Student: How does a nanobody grip a helical surface where aromatic and aliphatic side chains sit among polar groups that need hydrogen-bond partners? The target is a Sel1 repeat family protein from the Rhizobium/Agrobacterium group.

Its sequence is: MRLKQIGLGLALALSITFHAQAEDGQVAYDKGDYGSALASWQPLADKGDAASQDNIGSLYALGKGVPQDYAQAIGWFAKAADQGLPKAQFHLGYAYLRGDGVTRDRNMAIAWFRKAAAQGYAPAQSILDQMN

The starting nanobody is: EVQLVESGGGLVQPGGSLRLSCAASGFDLDLFNMSWVRQAPGKGLEWVATITIDIDLTDYVDSVKGRFTISRDNAKKSLYLQMNSLRAEDTAVYYCARDNVVRPTIDYRGQGTLVTVSS

In silico complex, binder last:
Amino acid sequence: MRLKQIGLGLALALSITFHAQAEDGQVAYDKGDYGSALASWQPLADKGDAASQDNIGSLYALGKGVPQDYAQAIGWFAKAADQGLPKAQFHLGYAYLRGDGVTRDRNMAIAWFRKAAAQGYAPAQSILDQMN
Amino acid sequence: EVQLVESGGGLVQPGGSLRLSCAASGFDLDLFNMSWVRQAPGKGLEWVATITIDIDLTDYVDSVKGRFTISRDNAKKSLYLQMNSLRAEDTAVYYCARDNVVRPTIDYRGQGTLVTVSS
Repeated sequence: MRLKQIGLGLALALSITFHAQAEDGQVAYDKGDYGSALASWQPLADKGDAASQDNIGSLYALGKGVPQDYAQAIGWFAKAADQGLPKAQFHLGYAYLRGDGVTRDRNMAIAWFRKAAAQGYAPAQSILDQMN
Repeated sequence: EVQLVESGGGLVQPGGSLRLSCAASGFDLDLFNMSWVRQAPGKGLEWVATITIDIDLTDYVDSVKGRFTISRDNAKKSLYLQMNSLRAEDTAVYYCARDNVVRPTIDYRGQGTLVTVSS
């Protein structure tokens, strides 16, 4: 039995499980079952899944399934943004623009928006255009 | 060309409900903050609600909190205002508006839709 083939098969099985669990979270969210959405995403986010980290950040920002808490939302968005997720970089930029859970900082907002826009994230480019 | 077309107004009794719609064209609805504003007879414009470009965060003027809900459907290019528990003071022409993210500049262009709350 070859170690590479066992490792590859296990990695593929884990990847399929991650995608199914992330999709379960989205299905629950779309039904308004935010507690189940959080339960589905939390283990993935704890293991570093950027999309799940961003999704949990959004639950805290909106107060869905948890009490609204912008500081906690920013903590989750930062984990995802540091991994390069454009949507999370946009969320951080917007938080600095408004002062949601952080001290308002226009230059920091622009820096995050530029990172997201450089990856083709249209909402970030739209905000940068509006700031001129 | 940017167009905003409001509909769904009418005459309603106090305590009643209405759902306003706004059809947007000429721009990407999900790339801008969108707002509802209103003008009561003989009064100036009053901001009512905003839905933001980022994760559809919402904000409301205090007098409508808990009674009105702003929402949008980007696929249908439509903005909505669900108005519940209507009061006489809600009587106004309602406009949807494209908002500036950095500087709140209300860009309303439609005819508006009249909401009359009367016994």

Tutor: None of these binders has been made or tested; structures and outcomes alike are predictions. Numbering runs sequentially along each chain, without an antibody scheme. Initially, the binder's CDR1 lies against target Ala122, Pro123 and Gln130, CDR2 covers the region around Phe90, His91 and Tyr94, and CDR3 reaches Ile127, Gln130 and Met131. Each variant is built on, and compared with, the incumbent, the best design so far.

Student: How does D54Y with N100H look for binding?

Tutor: Poor; predicted binding deteriorates sharply. Binder Asp54 in CDR2 rests against target Phe90, His91 and Tyr94 and hydrogen-bonds to His91, while Asn100 in CDR3 grazes target Gln130. The variant has no reliable pose. Tyrosine may crowd the aspartate's site, but either mutation could be responsible.

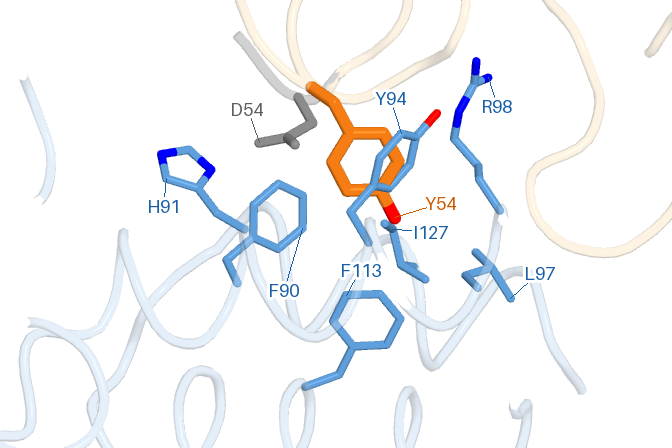
D54Y is laid onto the incumbent's pose near target Phe90, His91 and Tyr94, with the old side chain gray, the new one orange and target residues blue. Throughout, dashed lines are the polar contacts of just the one model drawn; some don't hold up in repeat predictions, and the text doesn't count them.

Student: Assume D54Q and V102W are introduced. Is binding predicted to drop?

Tutor: Yes, it's predicted to drop. Glutamine lengthens and neutralizes the partner of target His91, and tryptophan enlarges the CDR3 valine lying against target Met131. The new contacts are uncertain, and the two effects can't be separated.

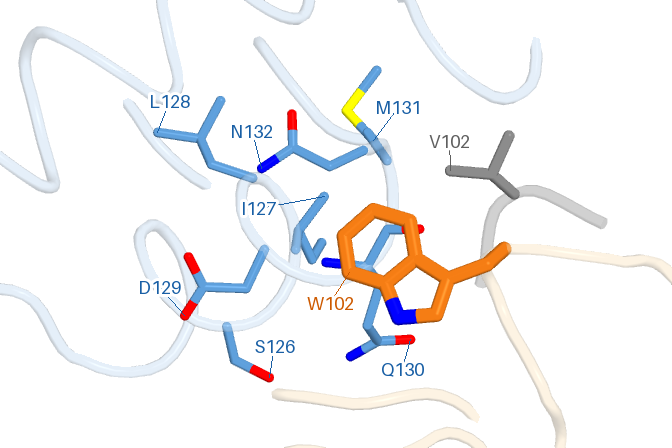
V102W is overlaid on the incumbent's pose near target Gln130 and Met131.

Student: In which direction does L57F push binding?

Tutor: Downward, in the prediction. Binder Leu57 in CDR2 leans on target Leu62. A rigid ring may fit less easily there, though no dependable pose confirms that.

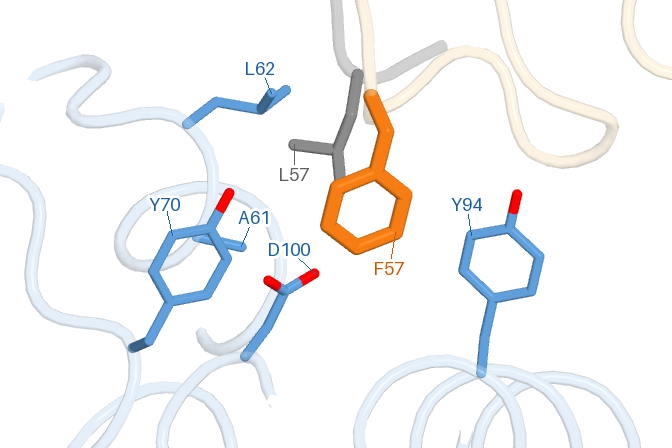
L57F is shown with target Ala61, Leu62 and Tyr70.

Student: After N100T, does the binder attach better than before?

Tutor: No, it's predicted to attach far less well. Binder Asn100 only brushes target Gln130, and the variant can't be placed confidently, so contacts don't explain the loss. Threonine branches close to the backbone and might disturb the shape of CDR3.

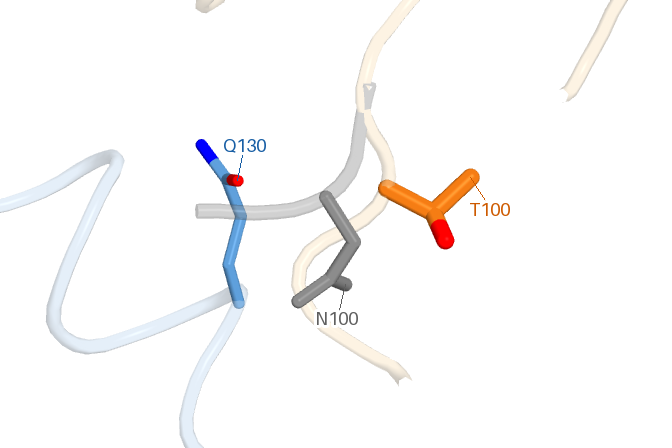
N100T is laid onto the incumbent's pose beside target Gln130.

Student: Is I53P worth synthesizing if my goal is tighter binding?

Tutor: No, it's expected to bind worse. Binder Ile53 in CDR2 nestles among target Phe90, Tyr94, Pro123 and Ile127. Proline's placement is uncertain, but it probably fills that hydrophobic patch less fully and constrains the loop.

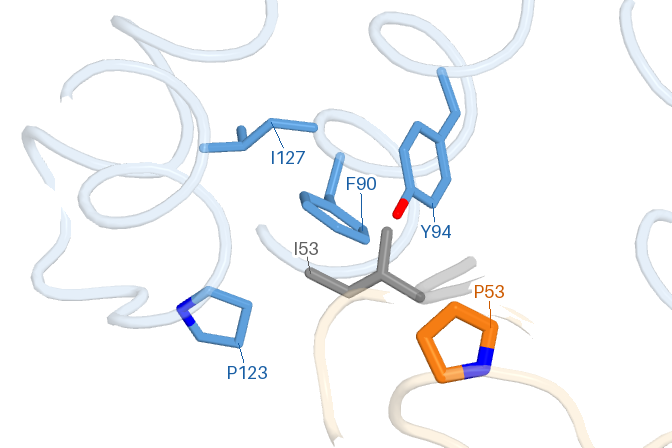
I53P is shown among target Phe90, Tyr94, Pro123 and Ile127.

Student: How does D99E look?

Tutor: Promising: predicted binding improves, making this the incumbent. Either acid at this CDR3 position only skims target Gln130. Elsewhere, binder Val102 gains contact with Gln130, while binder Thr52 eases off target Tyr94. The longer side chain may help indirectly, by adjusting the loop.

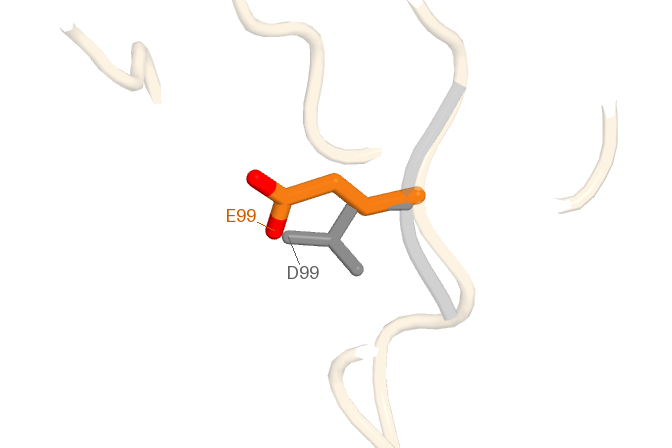
D99E is shown with no target residue close enough to draw.

Student: Assume D54F is introduced. Is binding predicted to drop?

Tutor: Yes, it's predicted to drop steeply, with no trustworthy pose. Phenylalanine's side chain cannot replace the aspartate's hydrogen bond to target His91. Despite the neighboring target rings of Phe90 and Tyr94, this spot seems to prefer something small and polar, consistent with the tyrosine and glutamine variants.

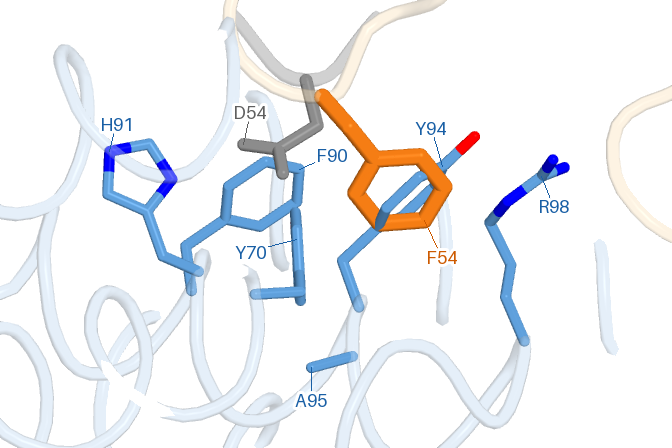
D54F is overlaid on the incumbent's pose near target Phe90, His91 and Tyr94.

Student: Which way does L57A with P104R push binding?

Tutor: Upward, as modelled, so both carry forward. Binder Ala57 retains little of leucine's contact with target Leu62. In CDR3, Pro104 has no consistent partner, and its replacement sits near the target's Arg98 and Arg104, where like charges should repel. Neither change obviously explains the gain. Binder Val101 also stops packing against target Gln130, but binder Asn100 gains a hydrogen bond to that residue's backbone, which may compensate. Neither mutation can be credited alone.

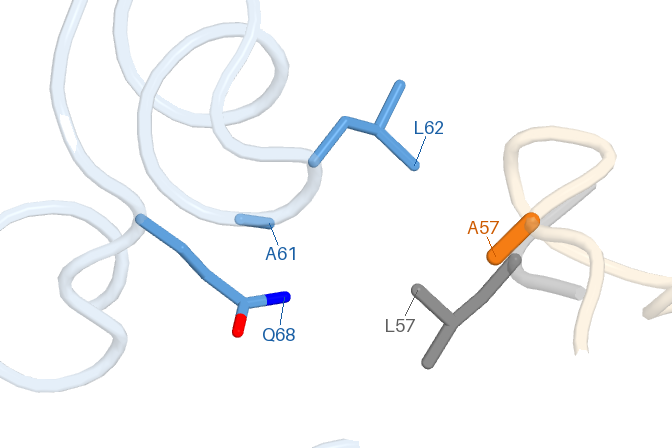
L57A is shown with target Ala61, Leu62 and Gln68.

Student: With T52S and I55L, does the binder attach better?

Tutor: Yes, it's predicted to attach far better, and this becomes the incumbent. In CDR2, Thr52 hardly reaches target Tyr94, whereas Ser52 hydrogen-bonds to it. Leu55 keeps isoleucine's contacts with target Leu62 and His91 and adds Ser58. Both mutations remove a branch next to the backbone, perhaps letting the loop settle more snugly, but their individual shares are unknown.

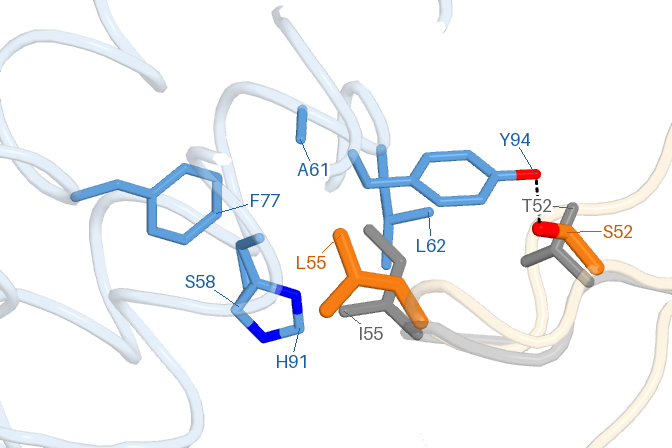
I55L and T52S are shown with target Ser58, Leu62, His91 and Tyr94.

Student: Is I53W with N100T worth synthesizing for tighter binding?

Tutor: No, it's expected to bind far worse, and its pose is unresolved. Tryptophan may overfill the patch occupied by binder Ile53, while threonine may forfeit the bond to target Gln130's backbone. Since N100T alone is already damaging in the starting design, tryptophan's share is unclear.

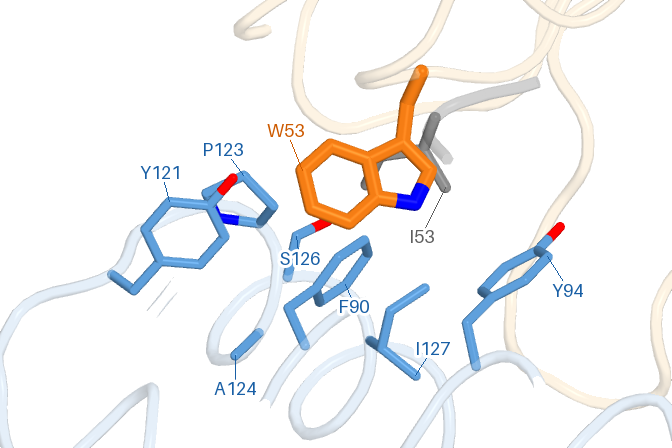
I53W is laid onto the incumbent's pose among target Phe90, Tyr94, Pro123 and Ile127.

Student: How does F32N look for binding?

Tutor: Poor; computed binding deteriorates. Binder Phe32 in CDR1 lies against target Gln130, which the smaller asparagine scarcely reaches. Binder Asn100 also loses its hydrogen bond there, suggesting that the ring supports both loops around Gln130.

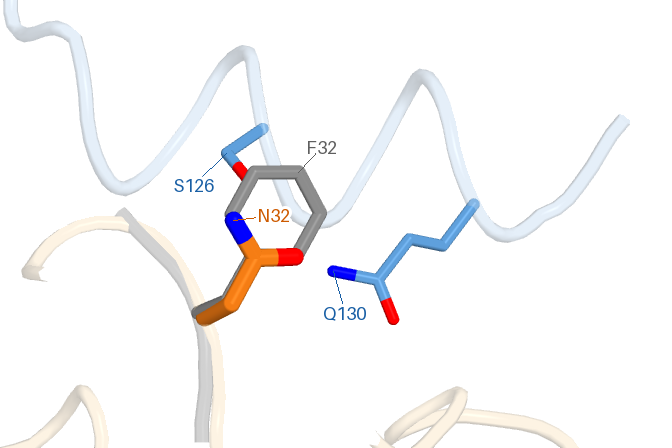
F32N is shown with target Ser126 and Gln130.

Student: Suppose L31R and F32W go in together. Is binding predicted to drop?

Tutor: Yes, it's predicted to fall. Binder Leu31 in CDR1 touches target Ala122 and Pro123, with a backbone hydrogen bond to Ser126. Arginine keeps these, adding packing against Ser126 and a backbone hydrogen bond to Gln130, and binder Trp32 still meets Gln130. These contacts don't account for the decline.

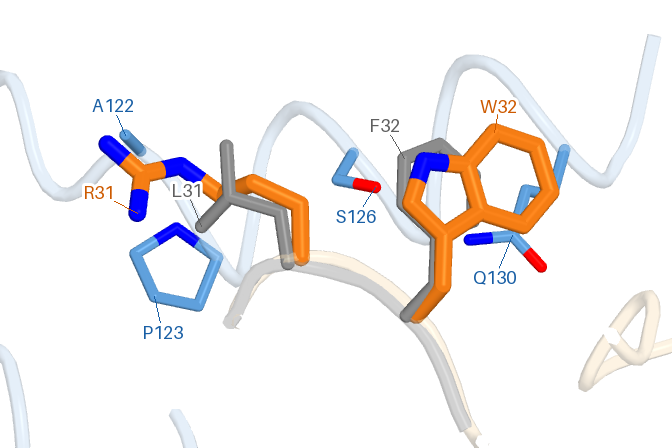
L31R and F32W are shown with target Ala122, Pro123, Ser126 and Gln130.

Student: In which direction does V101L push binding?

Tutor: Downward, by prediction. Binder Val101 in CDR3 sits against target Tyr94 and Ile127. Leucine keeps Ile127 and the backbone hydrogen bond to target Gln130, but trades packing against Tyr94 for Gln130. Valine's compact shape seems the better fit beside the ring.

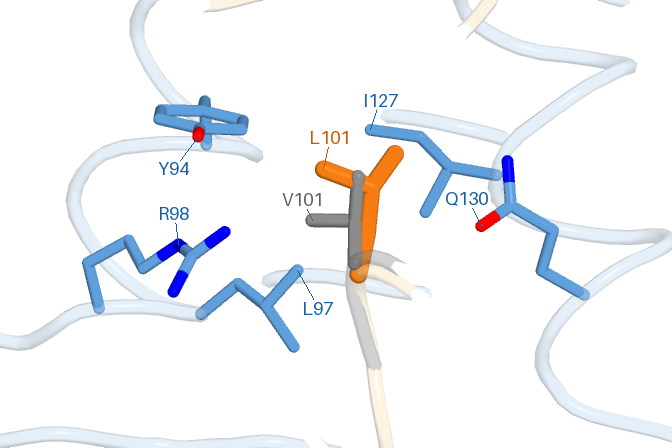
V101L is shown with target Tyr94, Ile127 and Gln130.

Student: After F32S and N100T, does the binder attach better?

Tutor: No, it's modelled as attaching far less well. Binder Ser32 has no lasting target contact, Thr100 loses asparagine's hydrogen bond to target Gln130, and Val102 slips off that residue too. Binder Leu31 gains contact with target Ser126, apparently too little to offset the loosening around Gln130.

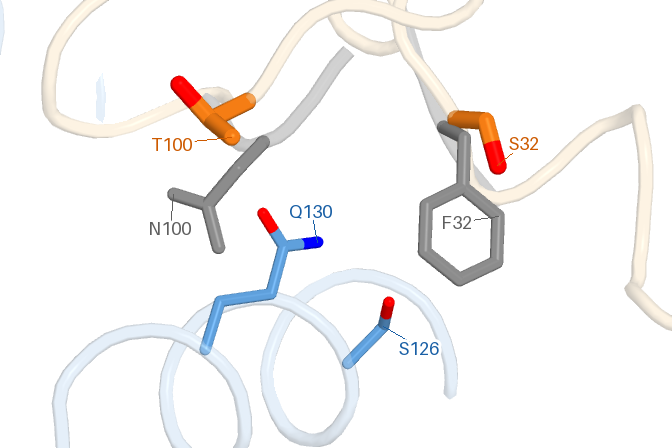
F32S and N100T are shown with target Ser126 and Gln130.

Student: Is L31V worth making for tighter binding?

Tutor: No, it's predicted to bind worse. Valine preserves leucine's contacts with target Ala122 and Pro123 and the backbone hydrogen bond to Ser126, and even adds packing against Ser126. The contacts leave this loss unexplained.

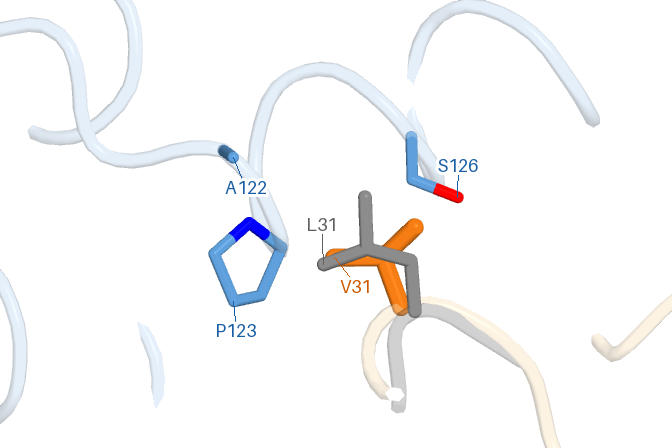
L31V is shown with target Ala122, Pro123 and Ser126.

Student: Which design comes out best overall?

Tutor: The one carrying T52S, I55L, L57A, D99E and P104R, with a confidently modelled interface and far better predicted binding than the start.

Its sequence is: EVQLVESGGGLVQPGGSLRLSCAASGFDLDLFNMSWVRQAPGKGLEWVATISIDLDATDYVDSVKGRFTISRDNAKKSLYLQMNSLRAEDTAVYYCARENVVRRTIDYRGQGTLVTVSS

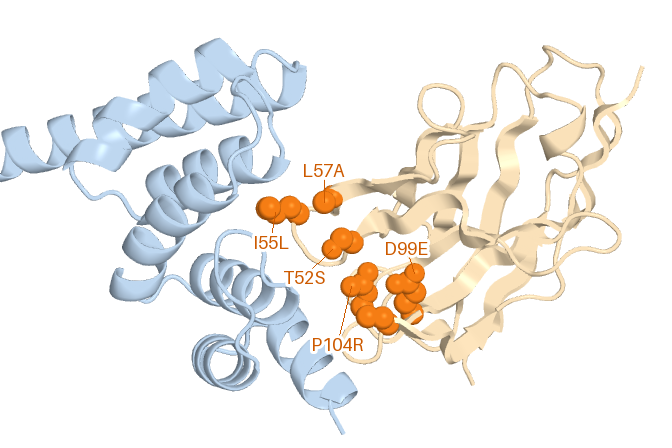
The whole final complex is shown with the target pale blue, the binder pale orange and side chains that differ from the start as orange spheres.

Student: So what does this target want from a binder?

Tutor: The predictions favor a closely fitted CDR2: Ile53 in the hydrophobic patch, Leu55 against target Ser58, Leu62 and His91, and small polar Ser52 and Asp54 bonding to target Tyr94 and His91, respectively. Binder Asn33 also bonds to Tyr94, and Leu31 covers target Ala122 and Pro123. Around target Gln130, they favor the binder's aromatic Phe32, hydrogen-bonding Asn100 and compact Val101 and Val102. Glu99 seems to help indirectly, while Ala57 and Arg104 are supported only as a pair.

On the binder, the predictions argue against aromatic rings at 54 or 57, proline at 53, threonine at 100, small polar residues at 32, valine at 31 and leucine at 101. They favor matching each side chain's shape and polarity to its site over simply adding bulk or contacts.